# Mutating a minibinder against a Providencia DUF3850 protein

The target was a DUF3850 domain-containing protein from Providencia.

Target sequence: MAKHLLKIKPEYFEKILRKEKRAEFRHNDRNFLCTDILILQEIKLTCGSRQGGEYTGREITCVITDVTKVNDVYAELAHLPEFVMLSFLVVERRL

Starting binder sequence: MNSNYSEDDVGMMILRIVKRTVRAVLRNGSISKKERRRLRDGVKFLESQFLTKEKKYVEELLAKF

Here is the predicted structure of the unmutated complex.
Amino acid sequence: MAKHLLKIKPEYFEKILRKEKRAEFRHNDRNFLCTDILILQEIKLTCGSRQGGEYTGREITCVITDVTKVNDVYAELAHLPEFVMLSFLVVERRL
Amino acid sequence: MNSNYSEDDVGMMILRIVKRTVRAVLRNGSISKKERRRLRDGVKFLESQFLTKEKKYVEELLAKF
């Protein structure tokens, strides 16, 4: 069971809080597994900064419930780096 | 390092495949096993992209067939 820190924009953070968004689409640049923990850190883009945003201090902790490898589903993508859809449940909020 | 296909690029490819699959199902009036799997995983993708209207449409299509 691993913990993954992911940055997320405020509008998507809010949709996850409202239970309107329950999946994330990411490059599988690490080994995401079911039961792993996602820590979604809200960041706000700052004017004039292209290297990142400012951490707002809000976080959502999720558990991964399913990992769908899109390259396996869609053979047309077999030549690309691996991308995944992460299905998750919110287990904690730090607002 | 960064793999360097943008998530937007890959997402558009998936969206195109999902749209193509929907058109084939509507044209044929039936859904194959492969098409059903593509649309089920398409629903997960549409949810991940917050394409709520498109997601609902595909869910309704899956329920019809």
């Amino acid at each position: 069971m691993a913990k993954h820190l992911l940055k997320i924009k405020p509008e998507y953070f809010e949709k996850i809080l409202r239970k309107e968004k329950r999946a994330e689409f990411r490059h599988n640049d690490r080994n995401f597994l079911c039961t792993d923990i996602l820590i979604l850190q809200e960041i706000k883009l700052t004017c004039g900064s292209r290297q990142g945003g400012e951490y707002t201090g809000r976080e959502i902790t999720c558990v991964i419930t399913d990992v769908t490898k899109v390259n396996d589903v869609y053979a047309e993508l077999a030549h690309l780096p691996e991308f995944v859809m992460l299905s998750f449940l919110v287990v904690e909020r730090r607002l | 390092m960064n793999s360097n296909y943008s998530e937007d690029d890959v997402g558009m490819m998936i969206l195109r495949i999902v749209k193509r699959t929907v058109r084939a199902v509507l044209r044929n009036g039936s859904i194959s096993k492969k098409e059903r799997r593509r649309l089920r995983d398409g629903v997960k993708f549409l949810e991940s992209q917050f394409l709520t209207k498109e997601k609902k449409y595909v869910e309704e299509l899956l329920a019809k067939f």

All structures here were computed, and each change in binding is a model's prediction about the interface rather than a measurement.

## p.Met13Leu

The first mutant, p.Met13Leu, left predicted binding about the same. In the binder's first helix, Met13 lay against the target's Leu77 and Leu80. Leucine kept the position hydrophobic, but the mutant could not be placed reliably on the target, so its contacts were uncertain. The starting sequence remained the working design.

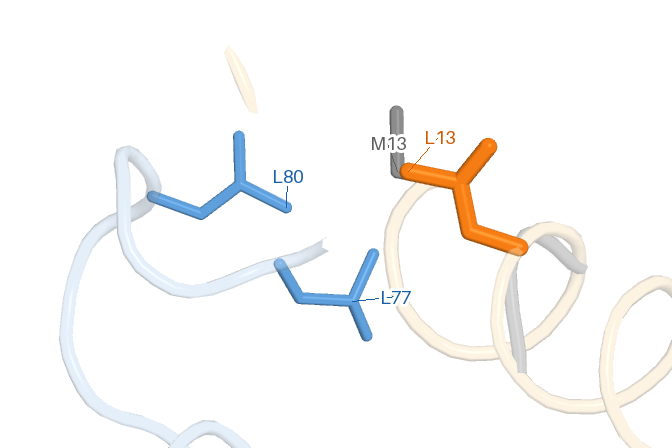
The p.Met13Leu site, with the old side chain in gray, the new one in orange and target Leu77 and Leu80 in blue. Here and below, any dashes link polar atoms that lie close in one sampled model; some don't hold up in repeat predictions, and the text doesn't count them.

## p.Ile14Asn

The mutation p.Ile14Asn was predicted to diminish binding. Ile14, also in the first helix, nestled among the target's Phe25, Val70, Tyr74 and Leu77. No dependable pose emerged for the mutant, but a polar amide would probably be a poor match for this largely nonpolar patch. Isoleucine stayed.

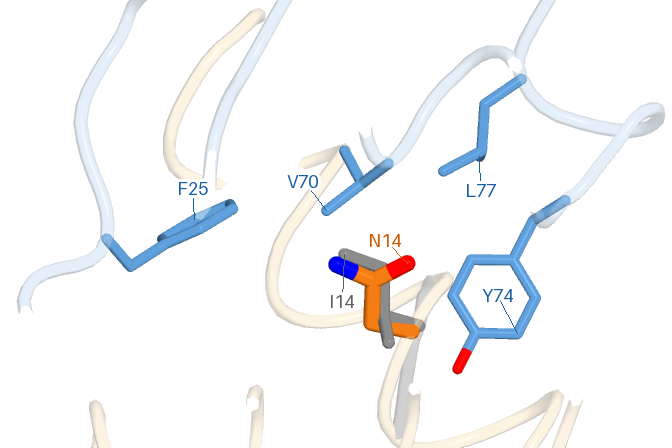
The p.Ile14Asn mutant laid onto the earlier pose, with target Phe25, Val70, Tyr74 and Leu77.

## p.Ile14Lys

With p.Ile14Lys, predicted binding was again weaker. This pose was also uncertain, though burying a charge among the isoleucine's hydrophobic partners would be costly. Together, the two substitutions suggested that position 14 needed a nonpolar side chain, and the working design kept Ile14.

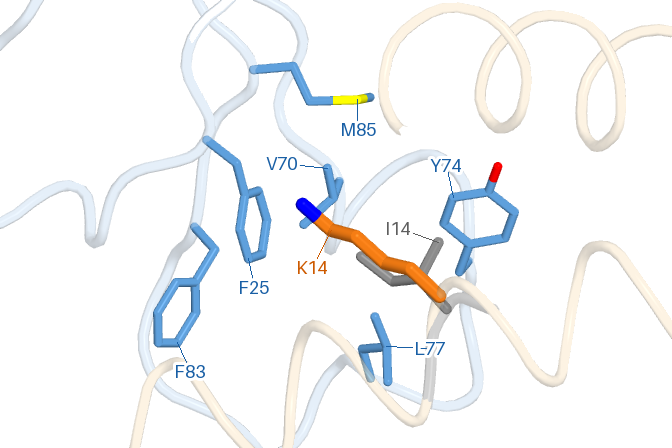
The p.Ile14Lys mutant laid onto the earlier pose, with target Phe25, Val70, Tyr74, Leu77, Phe83 and Met85.

## p.Ser3Asp

Predicted binding was essentially unchanged by p.Ser3Asp. In the binder's N-terminal loop, neither serine nor aspartate made a lasting contact with the target. Elsewhere, the salt bridge from binder Arg20 to target Glu76 disappeared without evident cost. The mutation was not kept.

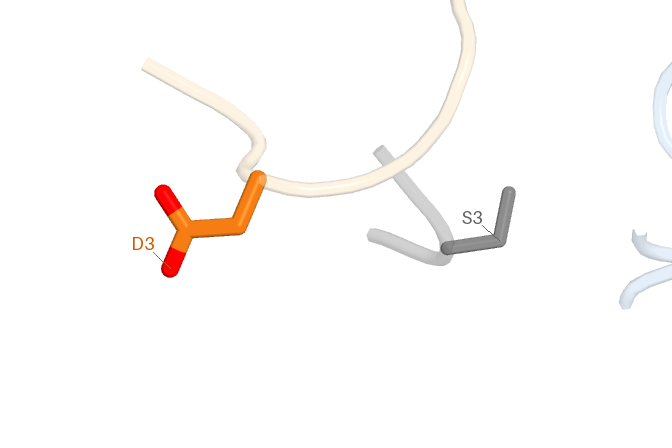
The p.Ser3Asp site, with the old binder laid onto the new pose and no target residue close enough to draw.

## p.Glu47Lys

Reversing a charge in the second helix, p.Glu47Lys, was predicted to diminish binding. Glu47 had hydrogen-bonded to the backbone of target Arg22. Lysine might have disturbed that bond or been repelled by target Lys21 and Arg22, but the mutant's placement was too uncertain to tell. Glu47 was retained.

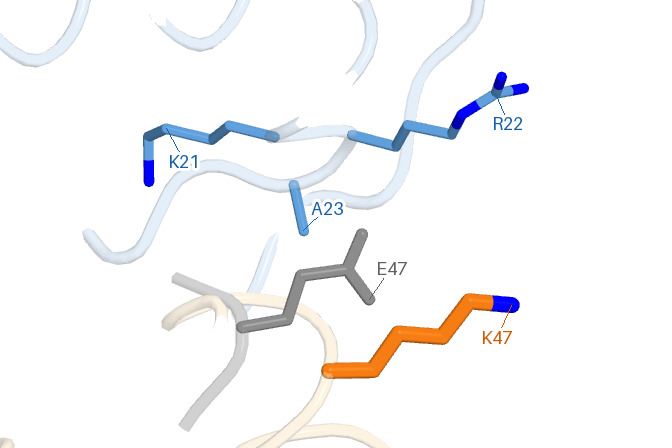
The p.Glu47Lys site beside target Lys21, Arg22 and Ala23.

## p.Ser3Asn

The p.Ser3Asn mutant matched the working design in predicted binding. Ser3 had no stable partner to lose, and the model gave no trustworthy pose from which to read the asparagine's contacts. The change was set aside.

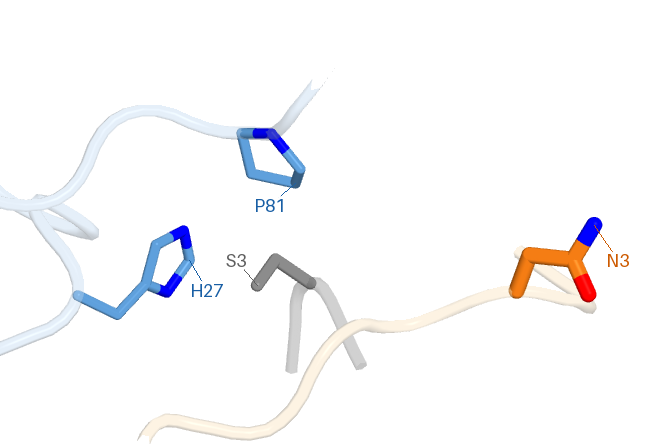
The p.Ser3Asn mutant laid onto the earlier pose, with target His27 and Pro81.

## p.Gln49Asn

Shortening a side chain with p.Gln49Asn made little difference to predicted binding. Gln49, in the second helix, only grazed target Phe25, while asparagine brushed Lys21 and Phe25. Binder Glu7 lost its contact with target Arg26, and the bridge from binder Arg20 to target Glu76 lapsed. Either amide seemed adequate at this marginal position, and glutamine stayed.

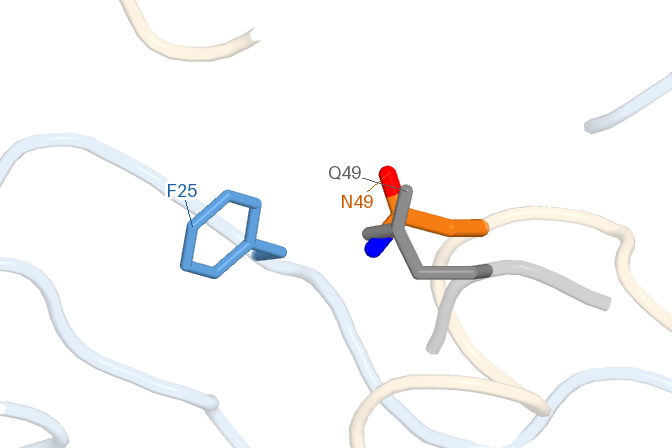
The p.Gln49Asn site next to target Phe25.

## p.Glu7Gln

Predicted binding held steady with p.Glu7Gln. From the first helix, Glu7 rested against target Phe25, Arg26 and Phe83 and hydrogen-bonded to the backbone of His27. Glutamine kept both phenylalanine contacts, lost Arg26 and bonded to the backbone of Phe25 instead. The negative charge therefore appeared dispensable, although the working design kept it.

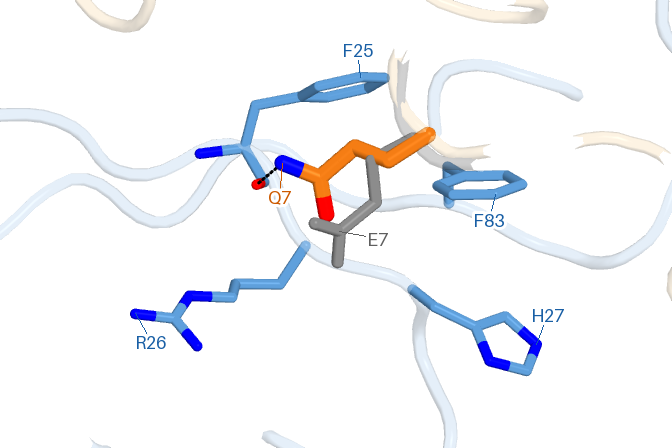
The p.Glu7Gln site among target Phe25, Arg26, His27 and Phe83.

## p.Gln49Tyr

For p.Gln49Tyr, predicted binding was weaker. A large ring replaced the glutamine that had skimmed target Phe25, and the resulting pose was unreliable. Since the smaller asparagine had been tolerated, crowding was a plausible cause. Tyrosine was dropped.

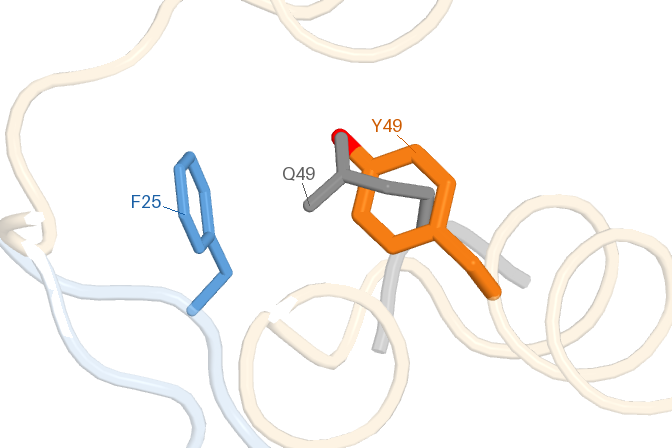
The p.Gln49Tyr mutant laid onto the earlier pose, with target Phe25.

## p.Ser3Tyr

The mutation p.Ser3Tyr had no appreciable effect on predicted binding and was not adopted. Like serine, tyrosine found no consistent partner on the target. Charged, polar and aromatic replacements had all been neutral, as expected for a position outside the interface.

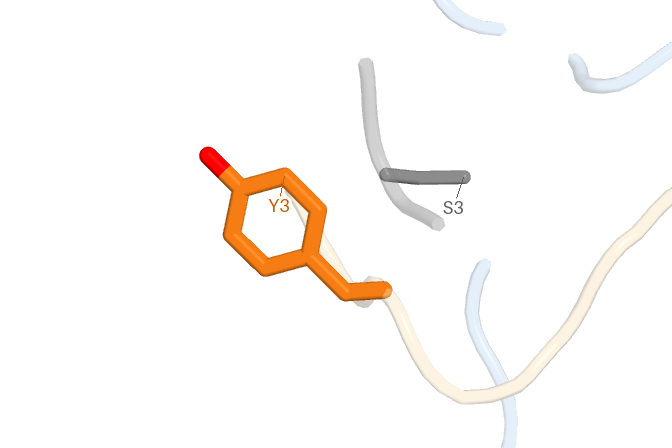
The p.Ser3Tyr site, with the old binder laid onto the new pose and no target residue within drawing range.

## p.Phe50Gly

Removing a side chain with p.Phe50Gly was predicted to boost binding. In the loop after the second helix, Phe50 had leaned on target Lys15, whereas glycine only lightly approached Lys15, Glu20 and Lys21. These contacts did not explain the gain. Perhaps the ring fitted awkwardly by this charged surface, or glycine let the loop turn more easily. This mutant became the working design.

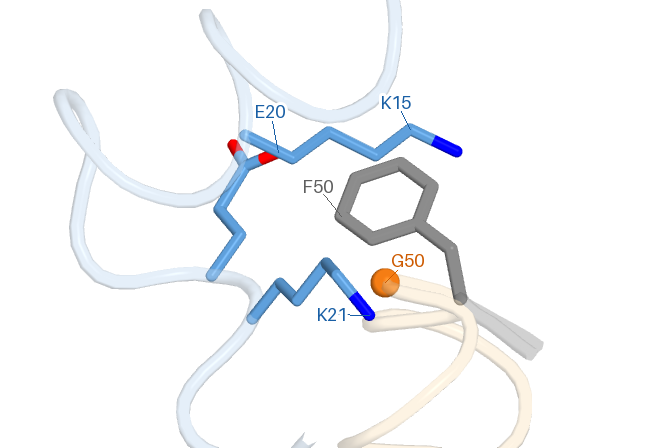
The p.Phe50Gly site near target Lys15, Glu20 and Lys21.

## p.Ser48Ala

Added to the Gly50 design, p.Ser48Ala left predicted binding much as it was. Both residues, late in the second helix, sat against target Ala23 and Glu24 and hydrogen-bonded to Lys21 through their own backbone, so the serine hydroxyl seemed unnecessary. Binder Gln49 also settled against target Phe25. The working design retained Ser48.

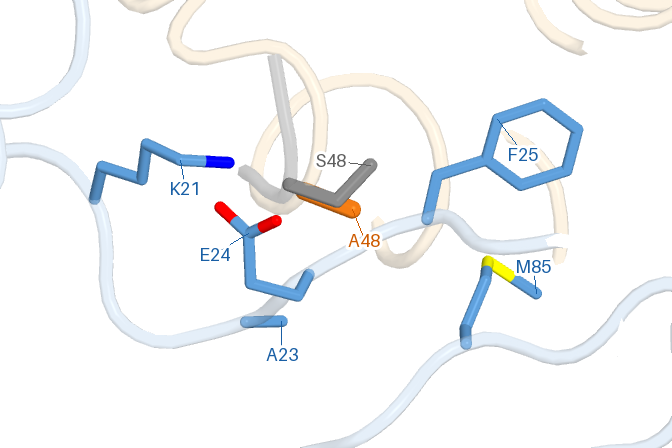
The p.Ser48Ala site with target Lys21, Ala23, Glu24, Phe25 and Met85.

## p.Glu47Lys with Gly50 present

On this background, p.Glu47Lys was neutral for predicted binding. Glu47 had rested against target Arg22, and lysine formed a backbone-to-backbone hydrogen bond with that residue, while binder Ser48 gained contact with target Phe25. Such a bond needs no particular side chain, which may explain the tolerance. The earlier penalty thus seemed to depend on context rather than on charge alone. Lysine was not carried forward.

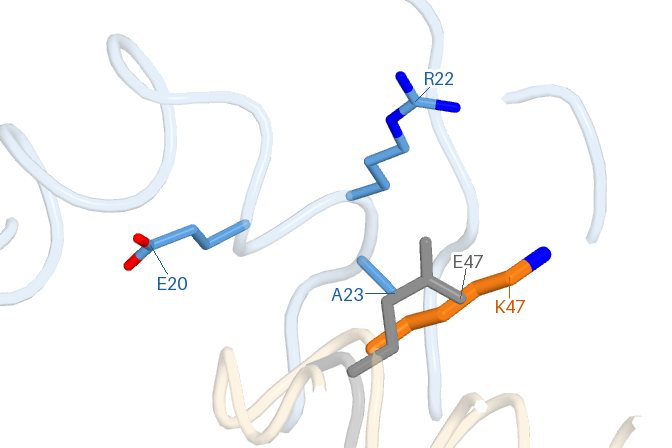
The p.Glu47Lys site in the Gly50 design, with target Glu20, Arg22 and Ala23.

## p.Asp41Leu

Predicted binding was far stronger with p.Asp41Leu. Asp41, in the second helix, had touched only target Val73. Leucine kept that contact and reached Thr68, Val70, Tyr74 and Met85 as well. The likely explanation was that a mostly hydrophobic pocket now held a nonpolar side chain of suitable size in place of a short, charged one.

Other contacts shifted too. Binder Ile17 gained target Leu77, and binder Glu47 moved its packing from target Arg22 to Lys21. Binder Lys44 gave up its salt bridge to target Asp66 and its hydrogen bond to Thr68, bonding to Ser87 instead. Leu41 joined Gly50 in the working design.

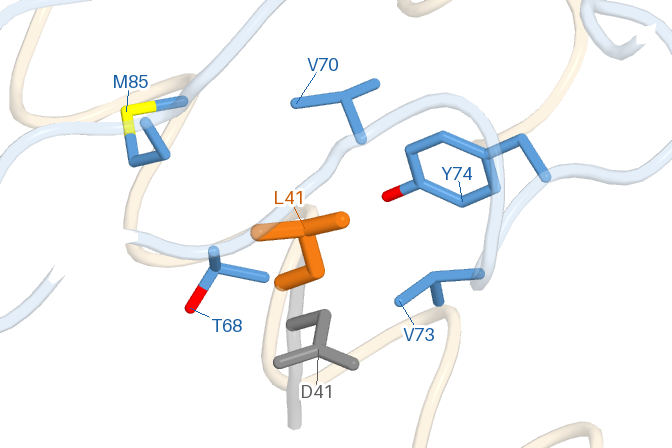
The p.Asp41Leu site among target Thr68, Val70, Val73, Tyr74 and Met85.

## p.Leu41Trp

Enlarging that residue with p.Leu41Trp was predicted to diminish binding sharply. Tryptophan met the same target residues as leucine, and binder Ser48 gained target Met85. However, binder Glu7 lost target His27, binder Ile14 lost target Leu77, and the backbone of binder Gln49 lost its hydrogen bond to target Tyr12. These scattered losses suggested that the ring was too large for the pocket and unseated the binder. Leucine stayed.

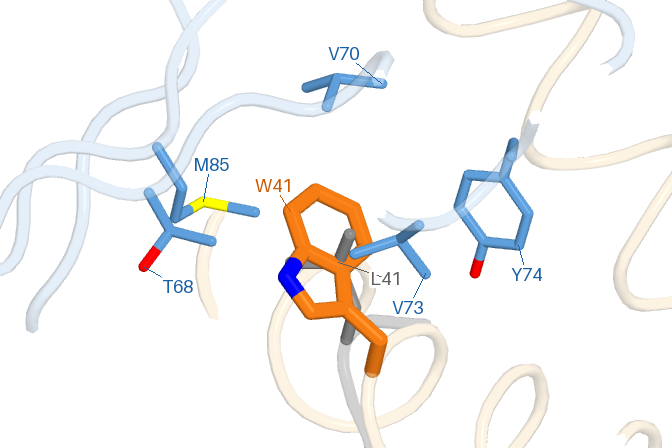
The p.Leu41Trp site among target Thr68, Val70, Val73, Tyr74 and Met85.

## p.Tyr5Leu

With p.Tyr5Leu, predicted binding was about level with the working design. In the N-terminal loop, leucine lay against target Leu80 just as tyrosine had, so this contact apparently needed no aromatic ring. The backbone bond from binder Gln49 to target Tyr12 was lost without a clear penalty. Tyr5 was kept.

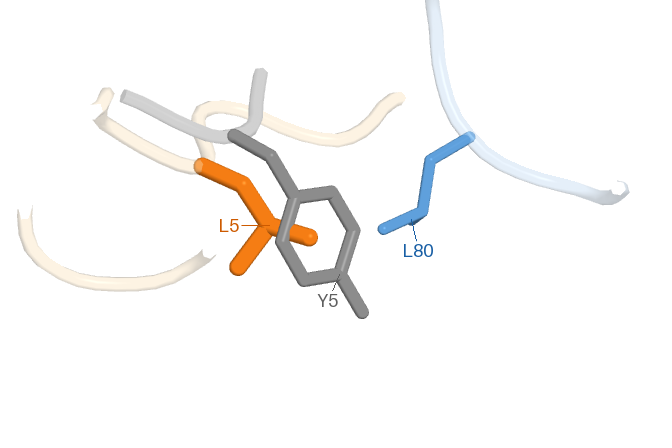
The p.Tyr5Leu site beside target Leu80.

## The final design

The best design carried p.Asp41Leu and p.Phe50Gly. Its interface was modelled with confidence, and its predicted binding was far stronger than that of the starting binder.

Final binder sequence: MNSNYSEDDVGMMILRIVKRTVRAVLRNGSISKKERRRLRLGVKFLESQGLTKEKKYVEELLAKF

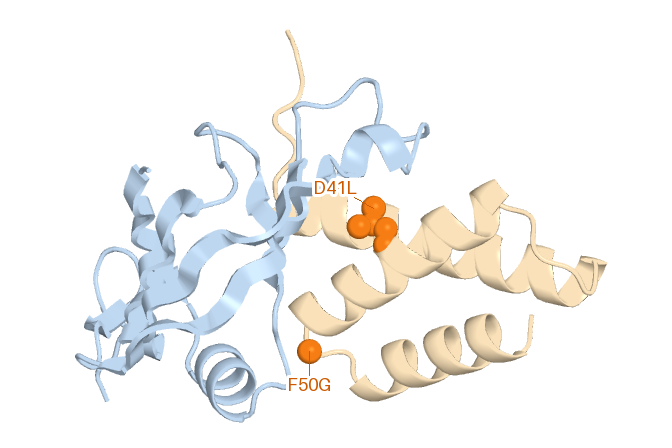
The whole final complex, with the target in pale blue, the binder in pale orange and side chains that differ from the start as orange spheres.

## What this target wants from a binder

The predictions favored well-fitted hydrophobic side chains at the heart of the interface. Binder position 41 did best with leucine, facing target Thr68, Val70, Val73, Tyr74 and Met85, and position 14 with isoleucine, facing Phe25, Val70, Tyr74 and Leu77. Binder Val10, Ile17 and Phe45 extended this nonpolar surface but were never mutated. Positions 5 and 13, near target Leu80, both accepted leucine.

Polar contacts surrounded that core. Binder Arg20 and Arg38 formed salt bridges with target Glu76, and the backbone at binder positions 38 and 42 hydrogen-bonded to target Tyr74, though none of these positions was varied. Binder Glu47 paired with target Arg22 in the final model, and lysine there had offered no advantage. Positions 7 and 48 tolerated conservative changes, and position 3 accepted everything tried.

The predictions argued against polar or charged residues at position 14, against aspartate or the bulky tryptophan at 41, and against tyrosine at 49. In the loop at position 50, they favored glycine over phenylalanine.